A phenylalanine projects from a helix of the target, a bacterial carboxymuconolactone decarboxylase family protein, just beyond two glycines and a proline. Its ring offers a prominent nonpolar surface to the binder, a 65-residue miniprotein with three helices. All structures and binding effects described here are computed estimates, untested by experiment.

Target sequence: MHKRKDEIIMEKVTNGFELFMTETNGVGQAFMDAIFQMSEKSALDKKTHELAYIAVLVSTKMYGGLPFHIHRATELGASKDEIKSAMLVSMPIVGIQVADALPYLTEMMEK

Starting binder: GRQERIKELTKEIESLWDKIKASNSPKETVRLTKRMFKALEELERVAKGDPKAEKLHKELEFMQV

That phenylalanine is target Phe68, which binder Thr33, Met36 and Phe37 contact at the start. Replacements always refer to the binder.

## Glu59Ile/Gln64Ile

Binder Glu59, in helix 3, rests on target Met32, while Gln64 in the tail grazes target Tyr53, Phe68 and His69. For the Glu59Ile/Gln64Ile variant, predicted binding is essentially unchanged, and the starting design stays. Ile59 adds target Phe17 and Phe36, and Ile64 settles on target Phe68, but the extra nonpolar contact brings no evident benefit.

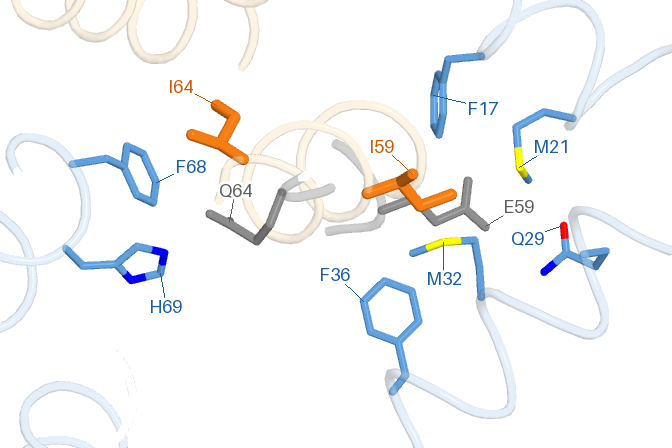
Glu59Ile/Gln64Ile near target Met32, Phe36 and Phe68, with old side chains gray, new ones orange and target residues blue. Dashes in these pictures mark polar contacts in a single prediction; the text follows the consensus of the predictions, so the two can differ.

## Glu59Gln/Phe62Ala

This pair neutralizes Glu59 beside target Met32 and shortens Phe62, which lies against target Ile35 and Phe36. In this binder, Glu59Gln/Phe62Ala makes little difference to modeled binding and is set aside. Gln59 hydrogen-bonds to target Gln29, and Ala62 still reaches target Phe36. The ring at binder position 62 may be dispensable.

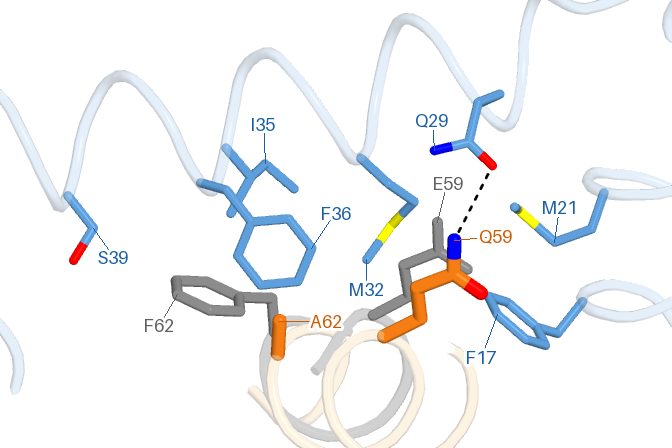
Glu59Gln/Phe62Ala with target Gln29, Met32, Ile35 and Phe36.

## Glu14Gln/Glu59Arg

Binder Glu14, in helix 1, hydrogen-bonds to target Asn15 but sits near the like-charged target Glu18; Glu59 touches target Met32. The binder bearing Glu14Gln/Glu59Arg is predicted to perform like the starting design, which stays. Both new side chains only skim the target, so lost contact may cancel any relief from repulsion.

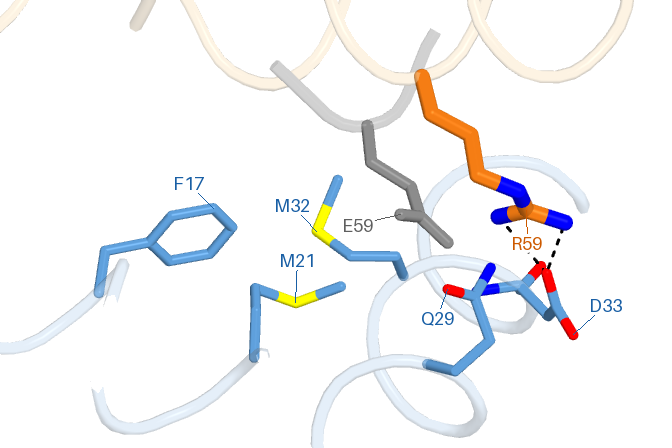
Glu59Arg beside target Gln29, Met32 and Asp33.

## Val30Tyr/Glu61Tyr

Binder Val30, in helix 2, nestles among target Pro67, Glu107 and Met108, and Glu61 forms a salt bridge with target Arg72. Val30Tyr/Glu61Tyr is expected to weaken the complex and is dropped. The variant cannot be placed reliably on the target, so crowding by Tyr30 and loss of the salt bridge are only possible causes.

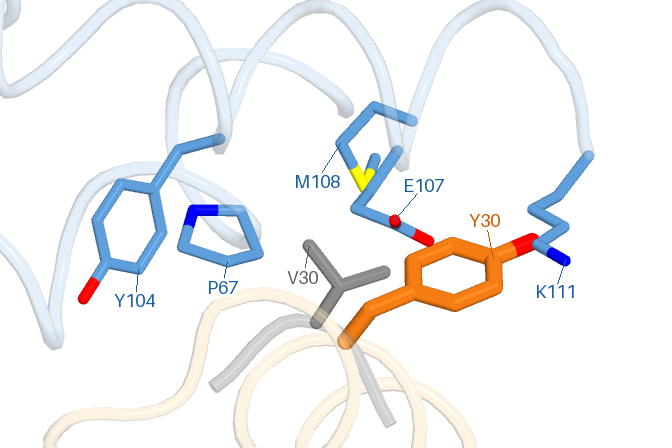
Val30Tyr among target Pro67, Tyr104, Glu107 and Met108.

## Lys55Arg/Gln64Ile

Binder Lys55, in helix 3, scarcely reaches target Gln29, and Gln64 lies loosely by target Phe68. The computed interface for Lys55Arg/Gln64Ile is better, making this the best design so far. Arg55 forms a salt bridge with target Asp33 and leans on target Phe36, while Ile64 meets target Phe68. Since Ile64 brought no gain alongside Glu59Ile, arginine's reach may matter, though neither replacement is tested alone.

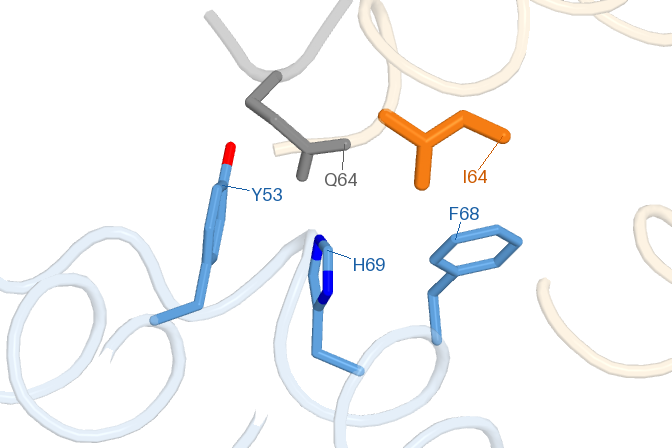
Gln64Ile next to target Tyr53, Phe68 and His69.

## Trp17Glu/Phe62Ile

Binder Trp17, in helix 1, now covers target Gly64, and Phe62 contacts target Phe31, Met32 and Ile35. For the Trp17Glu/Phe62Ile variant, predicted binding deteriorates sharply, and the pair is discarded. No dependable bound arrangement emerges. Glycine leaves backbone exposed for a flat ring to cover, a role glutamate would plausibly fill poorly, but Ile62 may also contribute.

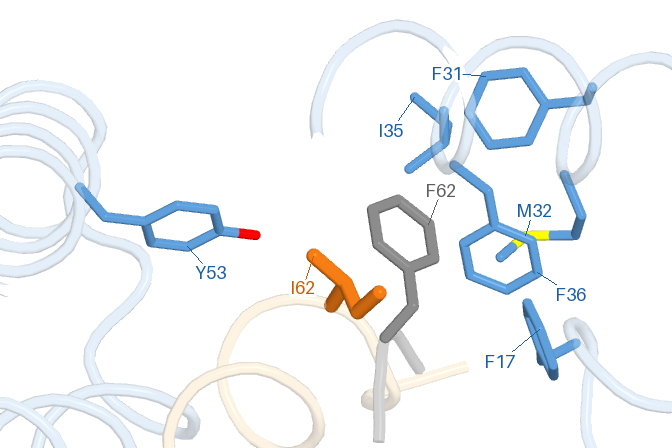
Phe62Ile, laid onto the earlier design's pose, with target Phe31, Met32 and Ile35.

## Glu14Ile/Phe62Ala

Binder Glu14 still sits by target Asn15 and Glu18, and Phe62 by target Phe31, Met32 and Ile35. In this binder, Glu14Ile/Phe62Ala boosts predicted binding, and both replacements carry forward. Ile14 lies across target Asn15, Phe17 and Glu18, Ala62 keeps target Met32, and Ile64 gains a backbone hydrogen bond to target His69. Trading charge repulsion for nonpolar contact probably helps, and the small alanine may let the tail settle.

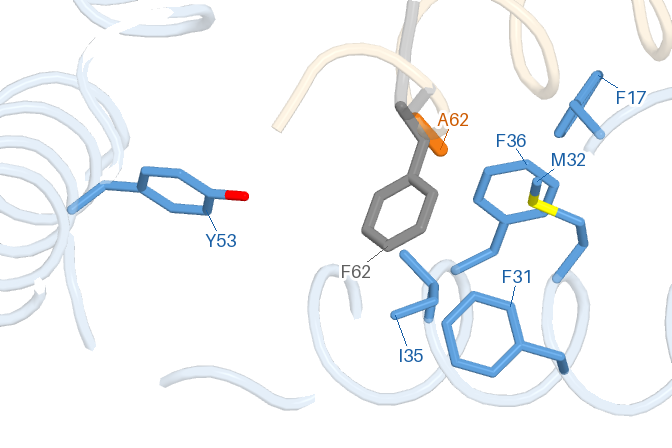
Phe62Ala facing target Phe31, Met32, Ile35 and Phe36.

## Thr29Val/Lys58Arg

Binder Thr29, in helix 2, touches target Gly64, Pro67 and Tyr104; Lys58, in helix 3, rests on target Phe36. The binder bearing Thr29Val/Lys58Arg is modeled to match the best design so far and is not adopted. Both new residues keep the same partners, as befits similar shapes, although binder Arg55 gains a hydrogen bond to the backbone of target Gln29.

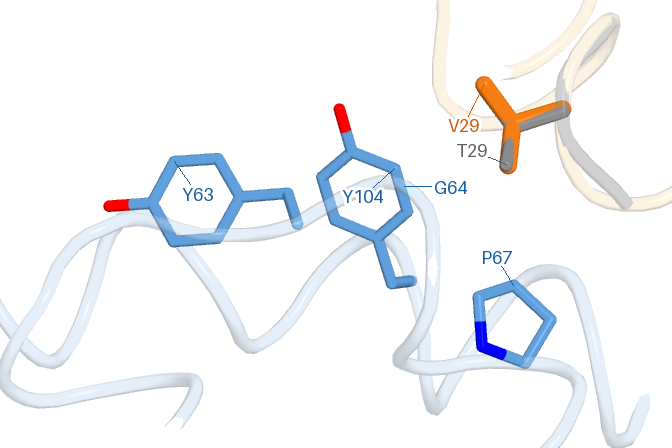
Thr29Val with target Gly64, Pro67 and Tyr104.

## Phe37Gln/Glu59Gln

Binder Phe37, in helix 2, meets target Phe68 and His71, while Glu59 now spans target Met21, Met32 and Phe36. Phe37Gln/Glu59Gln is expected to weaken the complex and is left behind. Gln37 keeps the same neighbors, and Gln59 trades target Phe36 for a hydrogen bond to target Asp33. Gln59 was tolerated earlier, so a polar amide against the target's Phe68 ring is the likelier problem.

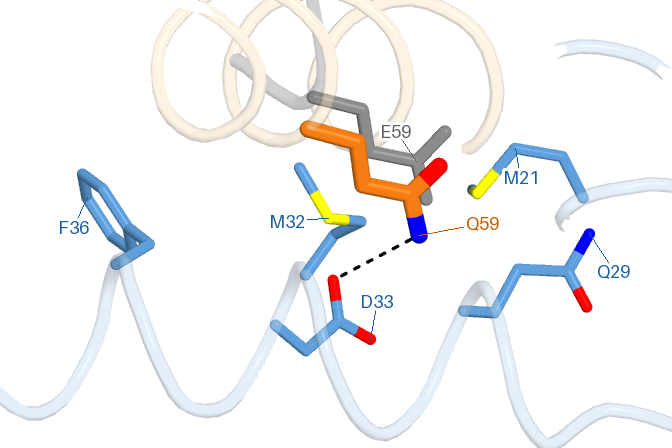
Glu59Gln near target Met21, Met32, Asp33 and Phe36.

## Trp17Asn/Val30Ile

Binder Trp17 covers target Gly64 and Gly65, and Val30 contacts target Pro67, Glu107 and Met108. The computed interface for Trp17Asn/Val30Ile is worse, so neither is kept. Ile30 retains valine's partners, whereas Asn17 makes no lasting contact and binder Ile14 loses target Phe17. This again suggests that the glycine patch benefits from a broad ring.

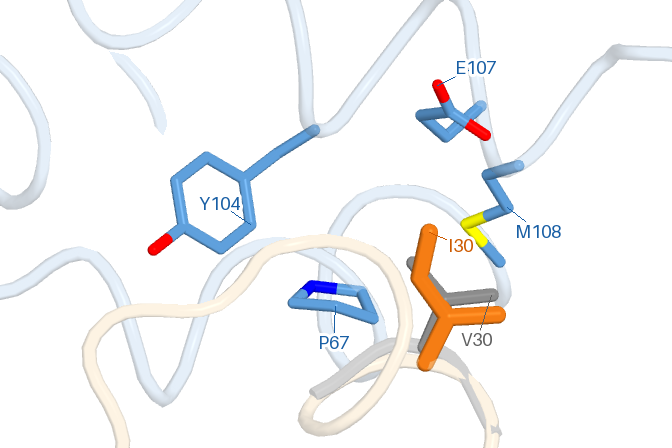
Val30Ile against target Pro67, Glu107 and Met108.

## Ile20Val/Phe37Leu

Binder Ile20, in helix 1, touches target Gly64, and Phe37 adjoins target Phe68 and His71. One would expect the Ile20Val/Phe37Leu variant to bind more tightly, and it becomes the best design so far. The partners are unchanged, so contacts do not explain the gain. Smaller nonpolar side chains may simply fit more comfortably.

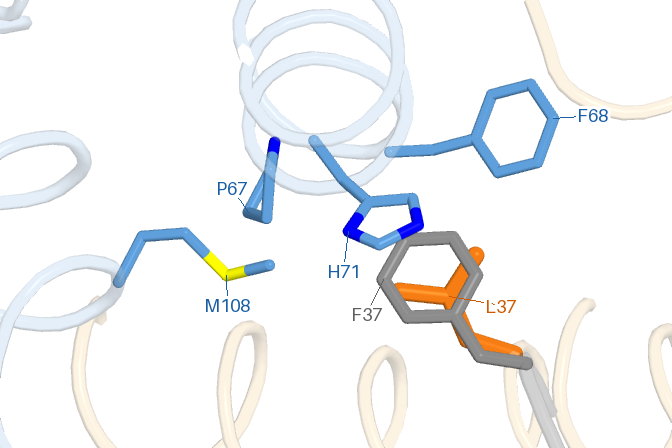
Phe37Leu beside target Phe68 and His71.

## Ser25Trp/Val65Met

Binder Ser25, in a loop, brushes target Tyr104, and terminal Val65 skims a patch including target Tyr53, Met62 and His69. For the Ser25Trp/Val65Met variant, predicted binding declines, and the pair is dropped. Neither larger residue gains firm contact, and binder Thr29 loses target Gly64, perhaps reflecting a small unfavorable shift.

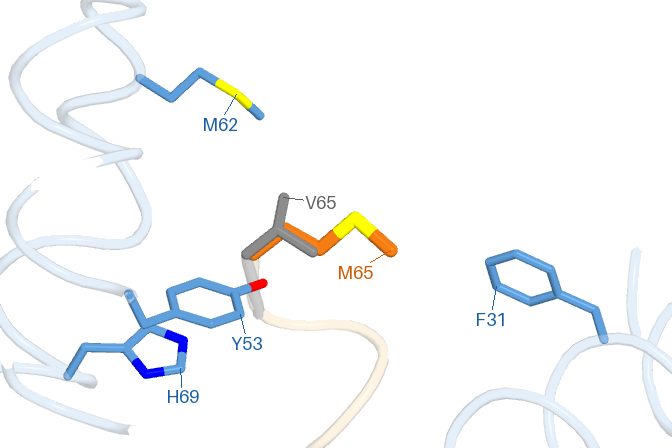
Val65Met near target Tyr53, Met62 and His69.

## Leu37Pro/Glu61Gln

Binder Leu37 and Glu61 both now contact target Phe68, with Leu37 also on target His71. In this binder, Leu37Pro/Glu61Gln reduces modeled binding and is rejected. Both positions lose target Phe68: Pro37 keeps only target His71, and Gln61 just grazes target Arg72. Proline, lacking a backbone hydrogen-bond donor, may also distort helix 2.

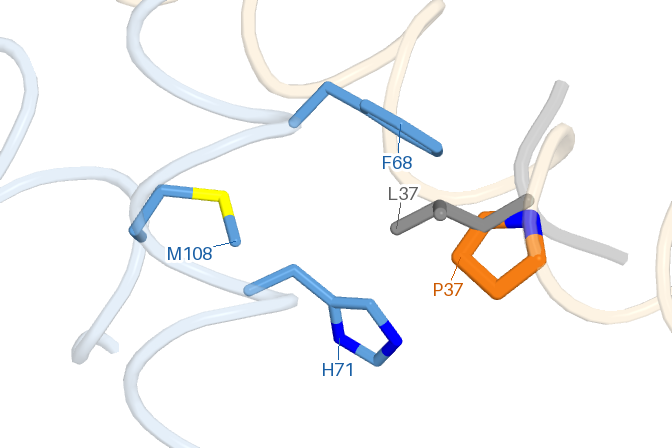
Leu37Pro with target Phe68, His71 and Met108.

## Leu37Tyr/Leu40Arg

Binder Leu37 and Leu40, a helical turn apart, both lean on target Phe68. The binder bearing Leu37Tyr/Leu40Arg is predicted to fall far short of the best design so far. Both positions keep that contact, and Tyr37 even hydrogen-bonds to target Glu75. However, binder Glu41 now lies near that same acid, and Arg40 puts charge against a nonpolar surface; either could outweigh the new bond.

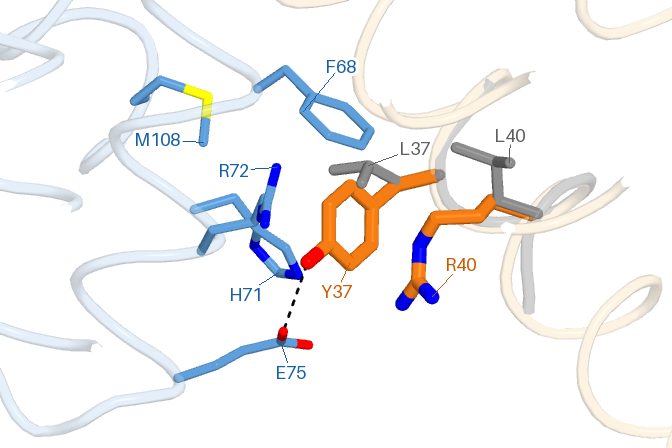
Leu37Tyr/Leu40Arg around target Phe68, His71 and Glu75.

## Ile14Leu/Thr29Asp

Binder Ile14 contacts target Asn15, Phe17 and Glu18, while Thr29 contacts target Gly64, Pro67 and Tyr104. Ile14Leu/Thr29Asp is expected to leave the complex about as strong and is not carried forward. Leu14 preserves isoleucine's partners, but Asp29 holds only target Tyr104. The contacts do not explain why that loss is tolerated.

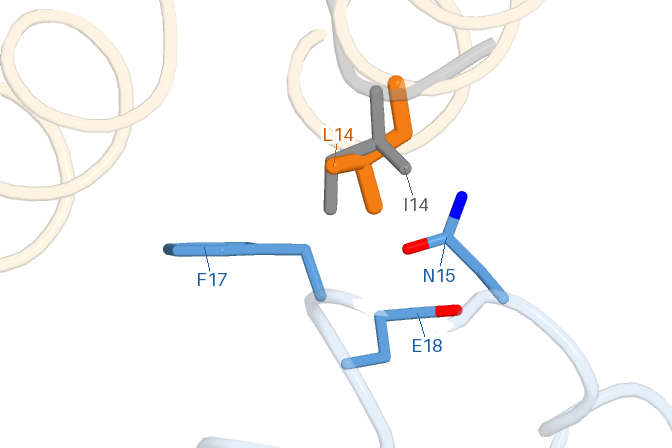
Ile14Leu against target Asn15, Phe17 and Glu18.

## Ser25Met/Thr33Trp

Binder Ser25 hardly reaches target Tyr104, whereas Thr33, midway along helix 2, sits on target Pro67 and Phe68. The computed interface for Ser25Met/Thr33Trp is far worse, and the variant is discarded. Met25 finds no stable partner. Trp33 adds target His71 and Met108, but binder Ile14, Thr29 and Val30 each lose contact with a neighbor on the target, suggesting that its bulk props the surfaces apart.

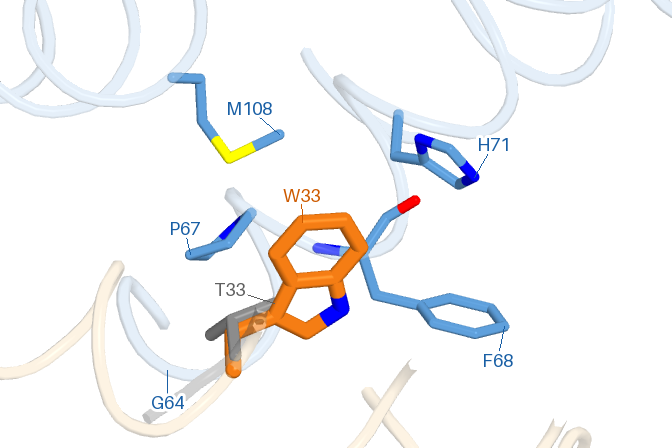
Thr33Trp among target Pro67, Phe68, His71 and Met108.

## Leu37Ile/Val65Ala

Binder Leu37 rests on target Phe68 and His71, and Val65 lies loosely near target Tyr53 and His69. One would expect the Leu37Ile/Val65Ala variant to bind about as tightly as the best design so far, which stays. Ile37 keeps leucine's partners and Ala65 remains peripheral, consistent with a conservative swap and an undemanding terminus.

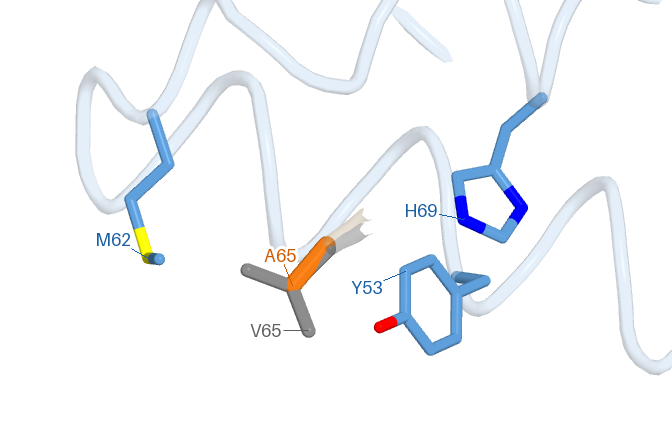
Val65Ala near target Tyr53, Met62 and His69.

## Leu37Tyr/Ala62Leu

This pair enlarges Leu37, beside target Phe68 and His71, and Ala62, on target Met32. For the Leu37Tyr/Ala62Leu variant, predicted binding deteriorates, and neither replacement is kept. Tyr37 retains its neighbors and Leu62 adds target Ile35. Binder Glu41 again approaches target Glu75, but it also does so in the tolerated Ile37 variant, so excess bulk is a more plausible cause than repulsion alone.

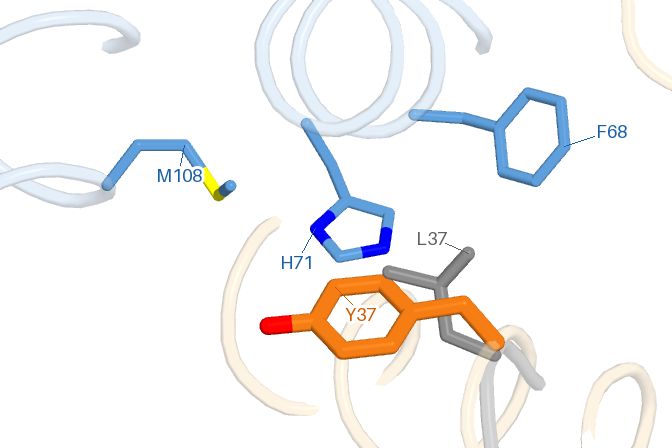
Leu37Tyr beside target Phe68, His71 and Met108.

## What the target favors

The best design overall carries Glu14Ile/Ile20Val/Phe37Leu/Lys55Arg/Phe62Ala/Gln64Ile. Its interface is confidently modeled, and its predicted binding is far better than that of the start.

Final binder: GRQERIKELTKEIISLWDKVKASNSPKETVRLTKRMLKALEELERVAKGDPKAERLHKELEAMIV

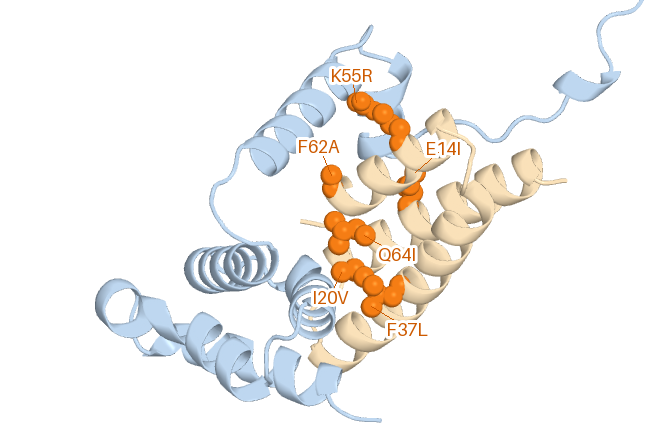
The final complex, with the target pale blue, the binder pale orange and side chains that differ from the start as orange spheres.

Because replacements come in pairs, individual preferences remain inferences. The predictions favor surrounding target Phe68 with moderately sized side chains: leucine or isoleucine at binder position 37, together with Leu40, Ile64 and a compact Thr33. They favor binder Trp17 and Val20 over the target's glycine patch, Val30 against target Pro67, and isoleucine or leucine at position 14 beside target Phe17 and Glu18. On binder helix 3, they favor Arg55 paired with target Asp33 and a small Ala62 on target Met32, while position 59 appears tolerant.

The models argue against removing binder Trp17, placing large rings at positions 30 or 33, putting polar residues or proline at 37, charging position 40, or enlarging the peripheral positions 25 and 65. On this target, a snug nonpolar fit appears to count for more than added bulk or an extra hydrogen bond.